# Mutating a minibinder against an LTXXQ motif family protein

The target was an LTXXQ motif family protein from Flavobacterium.

Target sequence: MKVTKILSILVLLTLLSFGQADKRDQIKQLKSARIAAALNLTAAESQKFWPLYLNSEEREYEIRHNKIRPINNKLEEKGGIDALSQKEALTNLILLETAEEEIFNLHKKLINDLKPVIGPKKILKLRKAEDDFNKLLLSKYKGKKD

Starting binder: MSDYYTIDDLFDDDDDEDYEDFQEILAAVAQVDPEDIVQAITSLLKAADELADTDPETALELLAMAAFLLTVGITFDNPEILEKVLKELNQ

A model of the two together, with the target as the first chain:
């Protein structure tokens, strides 16, 4: 596809998409775009990096949304944690530990997949960029809600 | 790679104040060095072109990311980013 056609499509997609994406999707795209700017990936690195990274992020979202969030919501209900029996608390604790192990294994797999693609230095830069973005989000949102 | 404070942990669907905070987050992202933005856009566009036939879903995501970077760069003080990207892609 020619460069001029790509840029025309980008401008059109920007105009069409600006009012359509929800806030979660917009923040996800900003995080990924900021990572792209921070890592200075070559075109060859980007071609291999993004399928791995975006797939890993989607699977992590699924674990957090489908397994962890429902448990946390239950813990915030009437009475909170103190209203749980010891058996209910143990069940929820095991479910949380299992989900956290799944996320740890997902991150470990991503690091192993990325080593031959971008190397350990850029993996450290990725970790820093993710941490910096999450701290930026927390400083903007948590400070205002507290 | 991730910590307890993910995007899902921070958002409440009923909070209208998130729009004002979102604009401040956009402004903070736009403080990135313009040369890094140009390089990132160029790299994403070339990668999307290479993936278009084999992984079109990822290619579309990369195009969306490049569009966001371009929009942020133009909106927040760097209108020359489009010309610089065109120059890099034509070289």
């Amino acid at each position: 596809m020619k460069v001029t056609k790509i840029l025309s499509i980008l401008v059109l997609l920007t105009l069409l998409s600006f009012g359509q994406a929800d806030k979660r999707d917009q923040i996800k795209q900003l995080k990924s775009a900021r990572i792209a700017a921070a890592l200075n990936l070559t075109a060859a690195e980007s071609q291999k990096f993004w399928p791995l990274y975006l797939n890993s992020e989607e699977r992590e979202y699924e674990i957090r949304h489908n397994k962890i969030r429902p448990i946390n919501n239950k813990l915030e209900e009437k009475g909170g944690i103190d209203a749980l029996s010891q058996k209910e608390a143990l069940t929820n604790l095991i479910l949380l530990e299992t989900a956290e192990e799944e996320i740890f294994n997902l991150h470990k797999k991503l690091i192993n997949d990325l080593k031959p693609v971008i190397g350990p230095k850029k993996i450290l830069k990725l970790r820093k960029a993710e941490d910096d973005f999450n701290k930026l989000l927390l400083s903007k949102y948590k400070g205002k809600k507290d | 790679m991730s910590d307890y404070y993910t995007i899902d942990d921070l958002f409440d669907d009923d909070d209208d104040e998130d729009y004002e905070d979102f604009q401040e987050i956009l402004a903070a992202v736009a403080q990135v060095d313009p040369e890094d933005i140009v390089q990132a856009i160029t790299s994403l566009l070339k990668a999307a072109d290479e993936l278009a036939d084999t992984d079109p879903e990822t290619a579309l995501e990369l195009l969306a990311m490049a569009a966001f970077l371009l929009t942020v760069g133009i909106t927040f003080d760097n209108p020359e980013i489009l010309e610089k990207v065109l120059k890099e892609l034509n070289q």

All structures and changes in binding described here were predicted by computation, and none was measured in an experiment.

## The binder's first helix

The first design carried D8Y, and predicted affinity rose. In the binder's first helix, Asp8 had formed a salt bridge with target Arg24, touched Tyr61 and made a backbone hydrogen bond to Arg69. The tyrosine lay against target Arg24 and Ile27 instead, while binder Ile7 left target Ile27 and picked up Asn134, Leu137 and Leu138. The added nonpolar packing probably outweighed the lost charge pair. This became the working design.

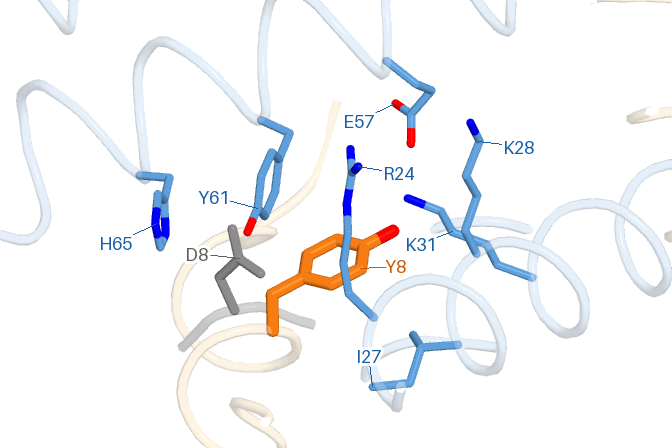
D8Y among target Arg24, Ile27 and Tyr61, with the old side chain in gray, the new one in orange and target residues in blue. Each close-up shows one of several predicted models, with close polar atoms joined by dashes; the description keeps to bonds found in a majority of the models.

Adding F11Y and M65I raised predicted affinity again, and both were kept. Binder Phe11 had touched target Lys23, Ile27, Leu137 and Tyr141; the tyrosine held on to Ile27 but otherwise faced Arg24 and Tyr61, neighbours that could suit a ring with a polar tip. In the fourth helix, binder Ile65 retained the methionine's contact with target Ser32 and exchanged Trp50 for Ala33. Neither mutation was tried alone, so the credit could not be divided.

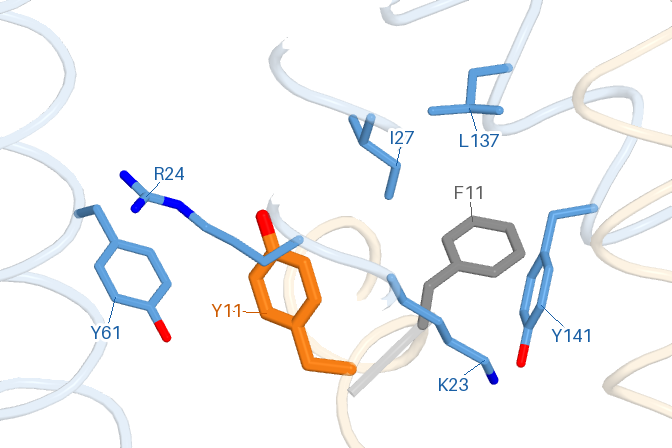
F11Y with target Lys23, Arg24, Ile27, Tyr61, Leu137 and Tyr141.

## The first two helices and their connecting loop

D18F left predicted affinity about where it was. Asp18, in the binder's loop, had no stable partner at this stage, and the phenylalanine reached target Lys23, Ile27 and Leu137. Losses elsewhere, including a salt bridge from binder Asp13 to target Lys145, may have cancelled that gain. The aspartate stayed.

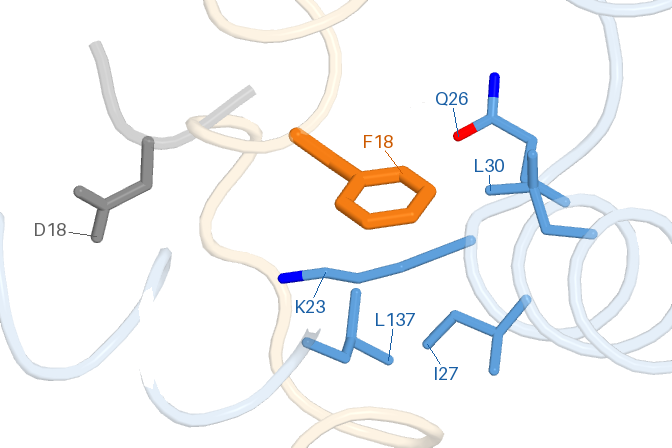
D18F near target Lys23, Ile27 and Leu137, with the old binder laid onto the new pose.

I25V also made little predicted difference and was not adopted. From the second helix, valine met the same target residues as isoleucine had, Lys140, Tyr141 and Lys144, so the extra carbon seemed to contribute little in this pose.

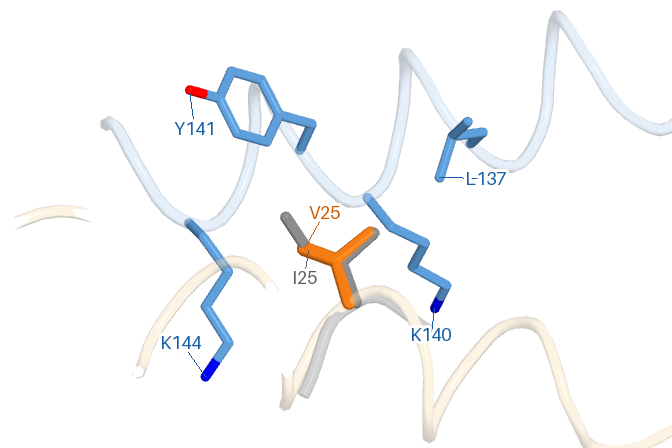
I25V beside target Lys140, Tyr141 and Lys144.

With Y8H, D12M and D21Y together, predicted affinity fell. Binder His8 hydrogen-bonded to target Arg64 but lacked the contact with Tyr61 that the tyrosine had by then acquired. Binder Met12 spread across target Tyr61, Arg64, His65 and Arg69 at the price of the aspartate's salt bridge to Arg69. Binder Tyr21 likewise gave up a salt bridge, to target Lys144, and leaned on Lys140. Removing acids from such basic surroundings was a plausible cause, as was the smaller ring at position 8. All three were dropped.

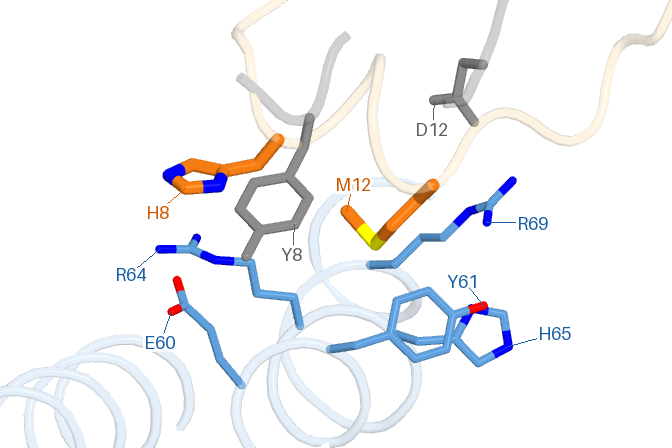
D12M and Y8H with target Tyr61, Arg64, His65 and Arg69, the old binder superposed on the new pose.

The next design combined E17L, D21V and E50A, and brought a rise in predicted affinity. Binder Glu17 had made no lasting contact from the loop, whereas leucine found target Ile27. Binder Val21 traded the salt bridge to target Lys144 for packing against Leu137 and Lys140, and Ala50, in the binder's third helix, touched target Gln47 just as the glutamate had. Placing aliphatic side chains against the target's Ile27 and Leu137 looked like the useful change, though nothing isolated it. All three entered the working design.

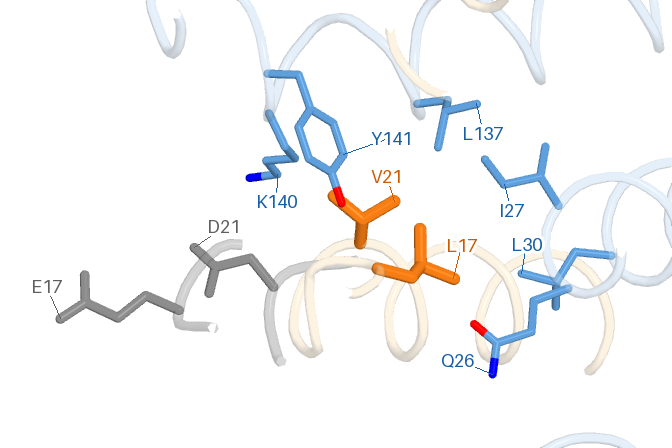
E17L and D21V with target Ile27, Leu137 and Lys140, the old binder overlaid on the new pose.

Y8D with L10W lowered predicted affinity, and the pair was set aside. Binder Tyr8 had been resting on target Glu60 and Arg64, while the restored aspartate only grazed Arg64 and Arg69. Binder Trp10 kept most of the leucine's neighbours and added target Ile27, but lost Leu138 and a backbone hydrogen bond to Lys23. The result agreed with the earlier preference for tyrosine over aspartate at position 8, leaving the tryptophan's own effect uncertain.

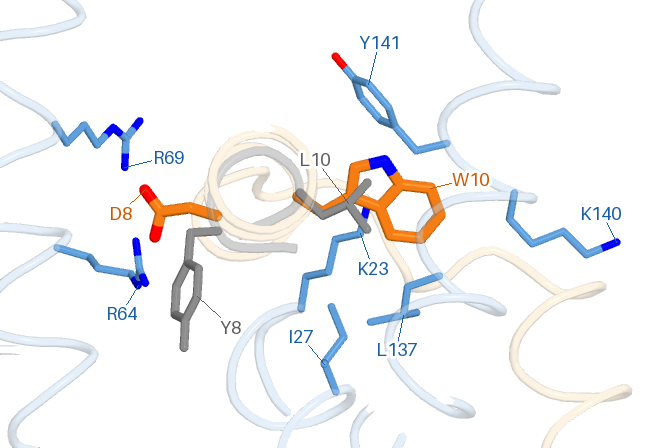
L10W and Y8D with target Lys23, Ile27, Arg64, Arg69 and Leu137.

## The middle of the interface

When D36S, A47Q and F68L were introduced, predicted affinity fell sharply. In the third helix, binder Ser36 only brushed target Asn40, where the aspartate had packed. Binder Gln47 kept the alanine's contacts with target Ser46 and Gln47 and added a hydrogen bond to the latter's backbone. In the fourth helix, binder Phe68 had spanned target Thr14, Phe18, Gln29, Leu30 and Ala33, and leucine fell short of Thr14 and Ala33. Underfilling this largely nonpolar site was a likely cost, although the other mutations could have contributed. None was kept.

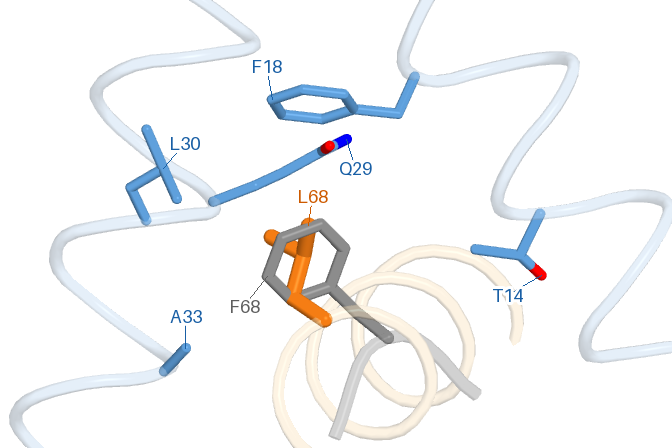
F68L among target Thr14, Phe18, Gln29, Leu30 and Ala33.

After A28D, predicted affinity was essentially unchanged. Binder Ala28 had scarcely reached target Arg34, and the aspartate formed a salt bridge with it. However, binder Val21 came away from target Leu137 and binder Phe68 from target Phe18. Those losses, or the cost of stripping water from the charges, may have absorbed the benefit. The working design retained alanine.

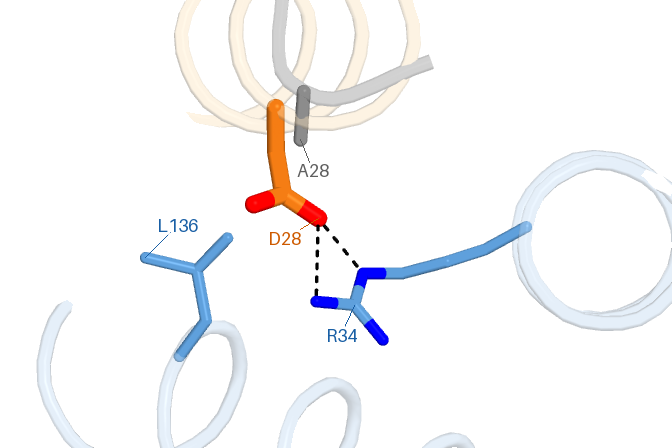
A28D with target Arg34 and Leu136.

## Around the target's C-terminal helix

Y5D and E24R raised predicted affinity and were carried forward. Binder Tyr5 had lain on target Leu138; the aspartate hydrogen-bonded to target Asn72 instead, while binder Asp3 and Thr6 took over the contact with Leu138 and binder Tyr4 met target Arg64. At binder position 24, glutamate had touched target Leu136 and paired with Lys140, and arginine replaced these contacts with a hydrogen bond to Ser139. A better seating of the first helix could explain the rise, but either mutation might have been responsible.

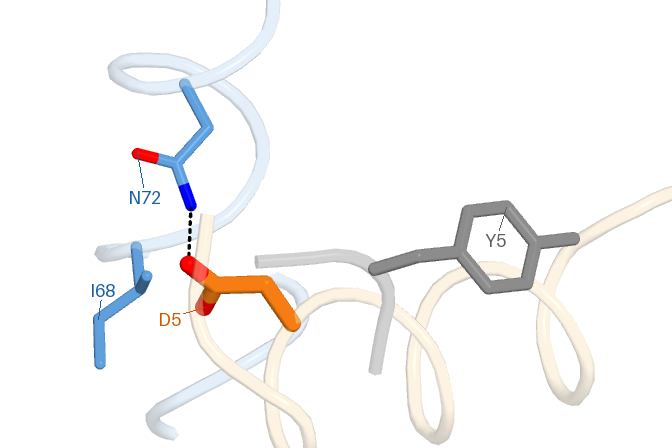
Y5D near target Ile68 and Asn72, with the old binder laid onto the new pose.

L10V had no appreciable effect on predicted affinity, and leucine remained. Valine still packed against target Leu137 and Tyr141 and preserved the backbone hydrogen bond to Lys23, so a smaller aliphatic side chain apparently sufficed.

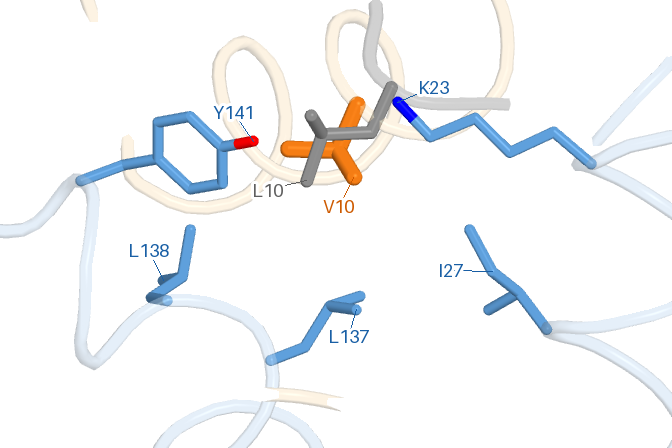
L10V with target Lys23, Leu137 and Tyr141.

A design bearing D3I, Y11W and V21A showed a large fall in predicted affinity and was discarded. Binder Ile3 touched target Leu138 as the aspartate had, and binder Trp11 kept the tyrosine's partners, target Arg24, Ile27 and Tyr61. Binder Ala21, though, lost the valine's hold on target Leu137, and binder Ile7 lost that same partner. Uncovering this leucine was one plausible cause; the bulkier indole may also have disturbed the first helix.

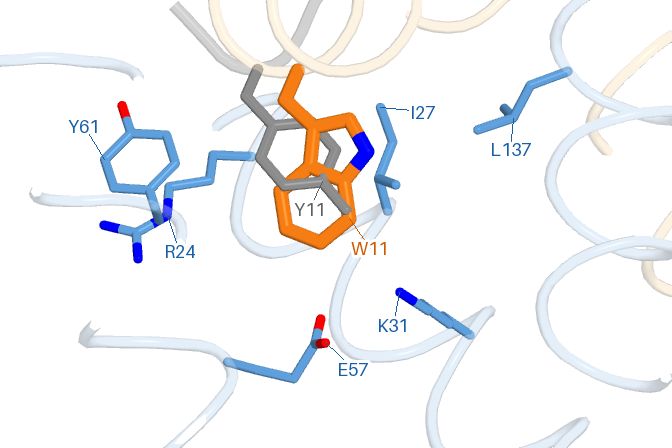
Y11W beside target Arg24, Ile27 and Tyr61.

## The third and fourth helices

With T71K, predicted affinity held roughly level. Binder Thr71 had sat against target Val11, Thr14 and Leu15, with a hydrogen bond to Thr14, yet the lysine made no persistent contact at all. The contacts did not explain why this cost so little. Threonine stayed in the working design.

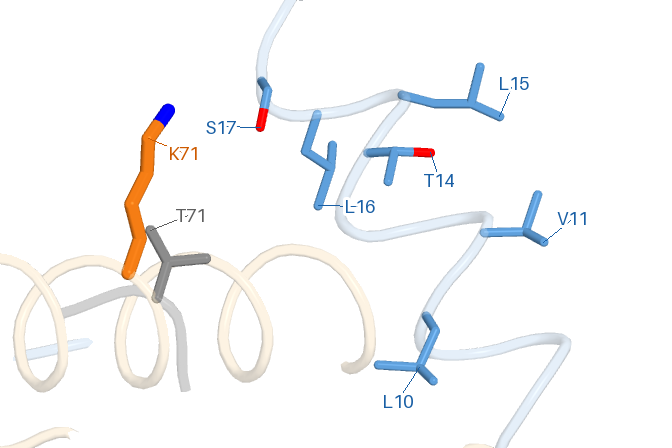
T71K with target Val11, Thr14 and Leu15.

S43D and L51Y produced a fall in predicted affinity, and neither was retained. Binder Ser43 had hydrogen-bonded to the backbone of target Leu41 and to Ser46. Aspartate, whose charged side chain cannot donate a hydrogen bond, bonded to the backbone of target Ala43 instead, and binder Gln39 lost its own bond to target Leu41. Binder Tyr51 preserved the leucine's packing against target Gln47 and Pro51 and added a bond to the Gln47 backbone. The disrupted network around position 43 was therefore the likelier cause.

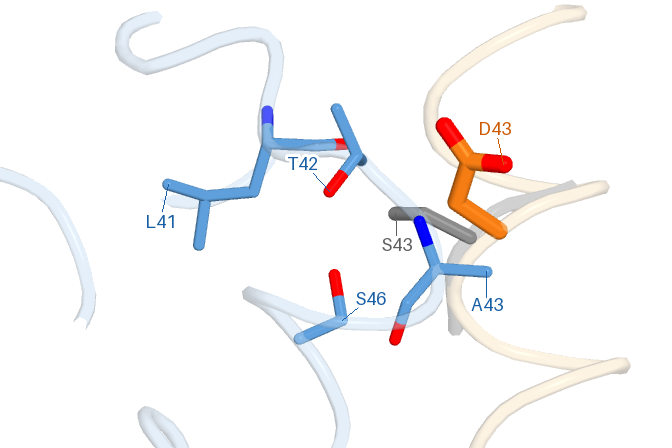
S43D with target Leu41, Thr42, Ala43 and Ser46.

Pairing D12E with F68N sent predicted affinity steeply down. Binder Glu12 kept the aspartate's hydrogen bonds to target Tyr61 and His65, but not its salt bridge to Arg69. Binder Asn68 offered only a hydrogen bond to target Gln29 in place of the ring's broad packing. This again suggested a need for a large hydrophobic group at position 68, though the lost salt bridge may have mattered too. Both mutations were rejected.

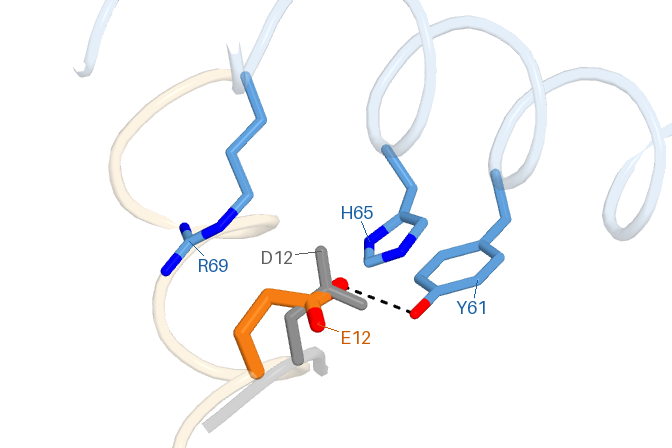
D12E beside target Tyr61, His65 and Arg69.

L51E with E83K also lowered predicted affinity greatly and was left behind. Binder Leu51 had covered target Gln47 and Pro51, whereas glutamate made only glancing contact with Gln47. Binder position 83, in the fifth helix, had no regular target partner with either side chain. Putting a charge where leucine had met a proline ring seemed the simplest explanation, although an indirect effect of the charge reversal at 83 remained possible.

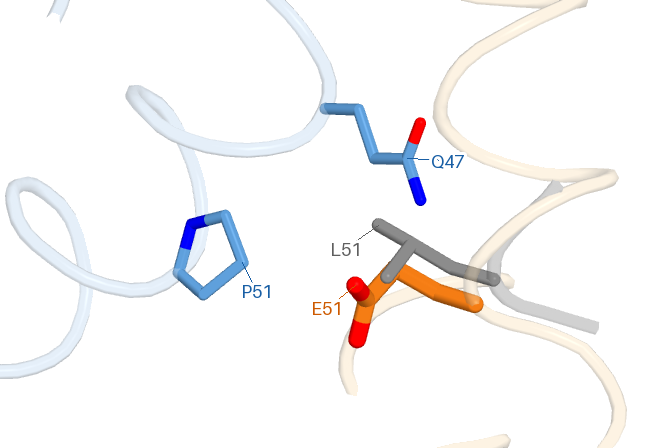
L51E with target Gln47 and Pro51.

For I37S, F68L and T71S, predicted affinity fell, so the working design stood. Binder Ser37 lost the isoleucine's faint contact with target Ala37. Binder Leu68 reached only target Gln29 and Leu30, and binder Ser71 only target Leu15. Since position 71 had already tolerated losing its contacts, suspicion fell mainly on the missing ring, though serine at 37 might also have loosened the binder's own fold.

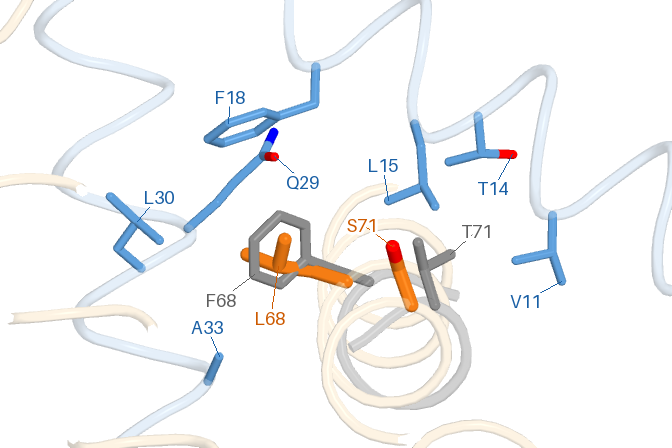
F68L and T71S with target Thr14, Leu15, Phe18, Gln29, Leu30 and Ala33.

## The loop before the second helix

D18I, on its own, caused a large drop in predicted affinity and was not kept. By now binder Asp18 had a salt bridge to target Lys140. Isoleucine turned to target Lys23, Gln26 and Ile27, while binder Leu17 left target Lys23 and met Lys140, and binder Ile7 slipped off target Leu137. D18F had been neutral when the aspartate had no partner and position 17 was still glutamate. The difference suggested that Asp18 had gained a role as its surroundings changed, although the shapes of the two replacements could also have counted.

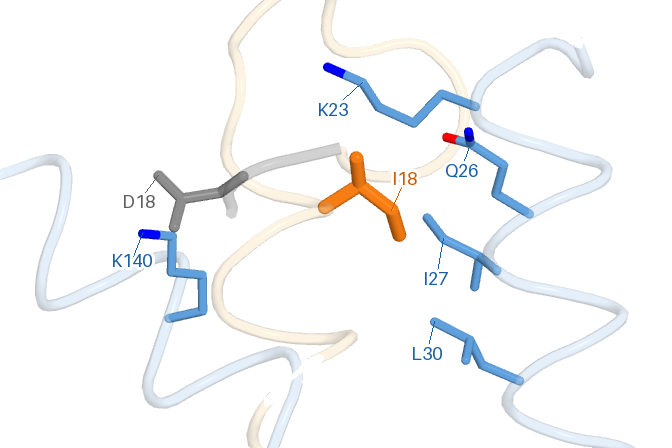
D18I with target Lys23, Gln26, Ile27 and Lys140, the old binder superposed on the new pose.

## The whole interface

The best design was the one completed by Y5D and E24R, which also carried D8Y, F11Y, E17L, D21V, E50A and M65I. Its predicted affinity was far above that of the starting binder, and its interface was modelled with confidence.

Final binder: MSDYDTIYDLYDDDDDLDYEVFQRILAAVAQVDPEDIVQAITSLLKAADALADTDPETALELLAIAAFLLTVGITFDNPEILEKVLKELNQ

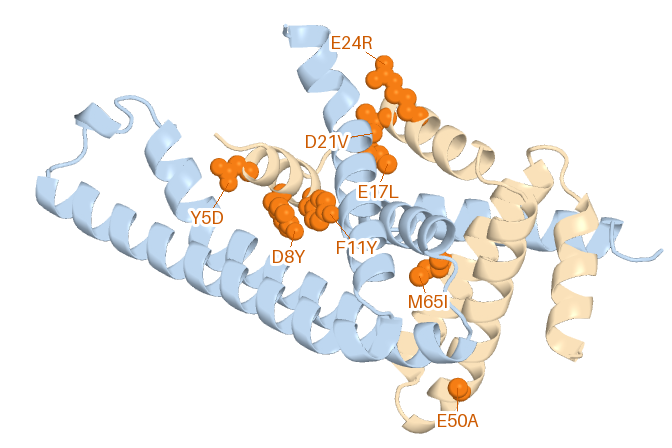
The final complex, with the target in pale blue, the binder in pale orange and the side chains that differ from the start as orange spheres.

Along the binder's first two helices and loop, the predictions favored aromatic and aliphatic packing: tyrosines at 8 and 11 near target Tyr61, leucine at 17 against target Ile27, and isoleucine at 7, leucine or valine at 10 and valine at 21 around target Leu137. Of the adopted mutations, only D8Y was tested alone. Farther along, the favored designs kept a phenyl ring at binder position 68, across target Phe18, Leu30 and Ala33, and a leucine at 51 against target Pro51, though both inferences rested on combined mutations.

Polar side chains were favored where they had well-placed partners: binder Asp12 with target Arg69, binder Asp18 with target Lys140 in the final setting, and binder Ser43 with target Ser46 and the Leu41 backbone. Binder positions 25, 28 and 71 tolerated the single mutations tried, without benefit. The predictions argued against designs that shrank position 68, put a charge at 43 or 51, cut position 21 back to alanine, or exchanged the paired Asp18 for a hydrophobic residue.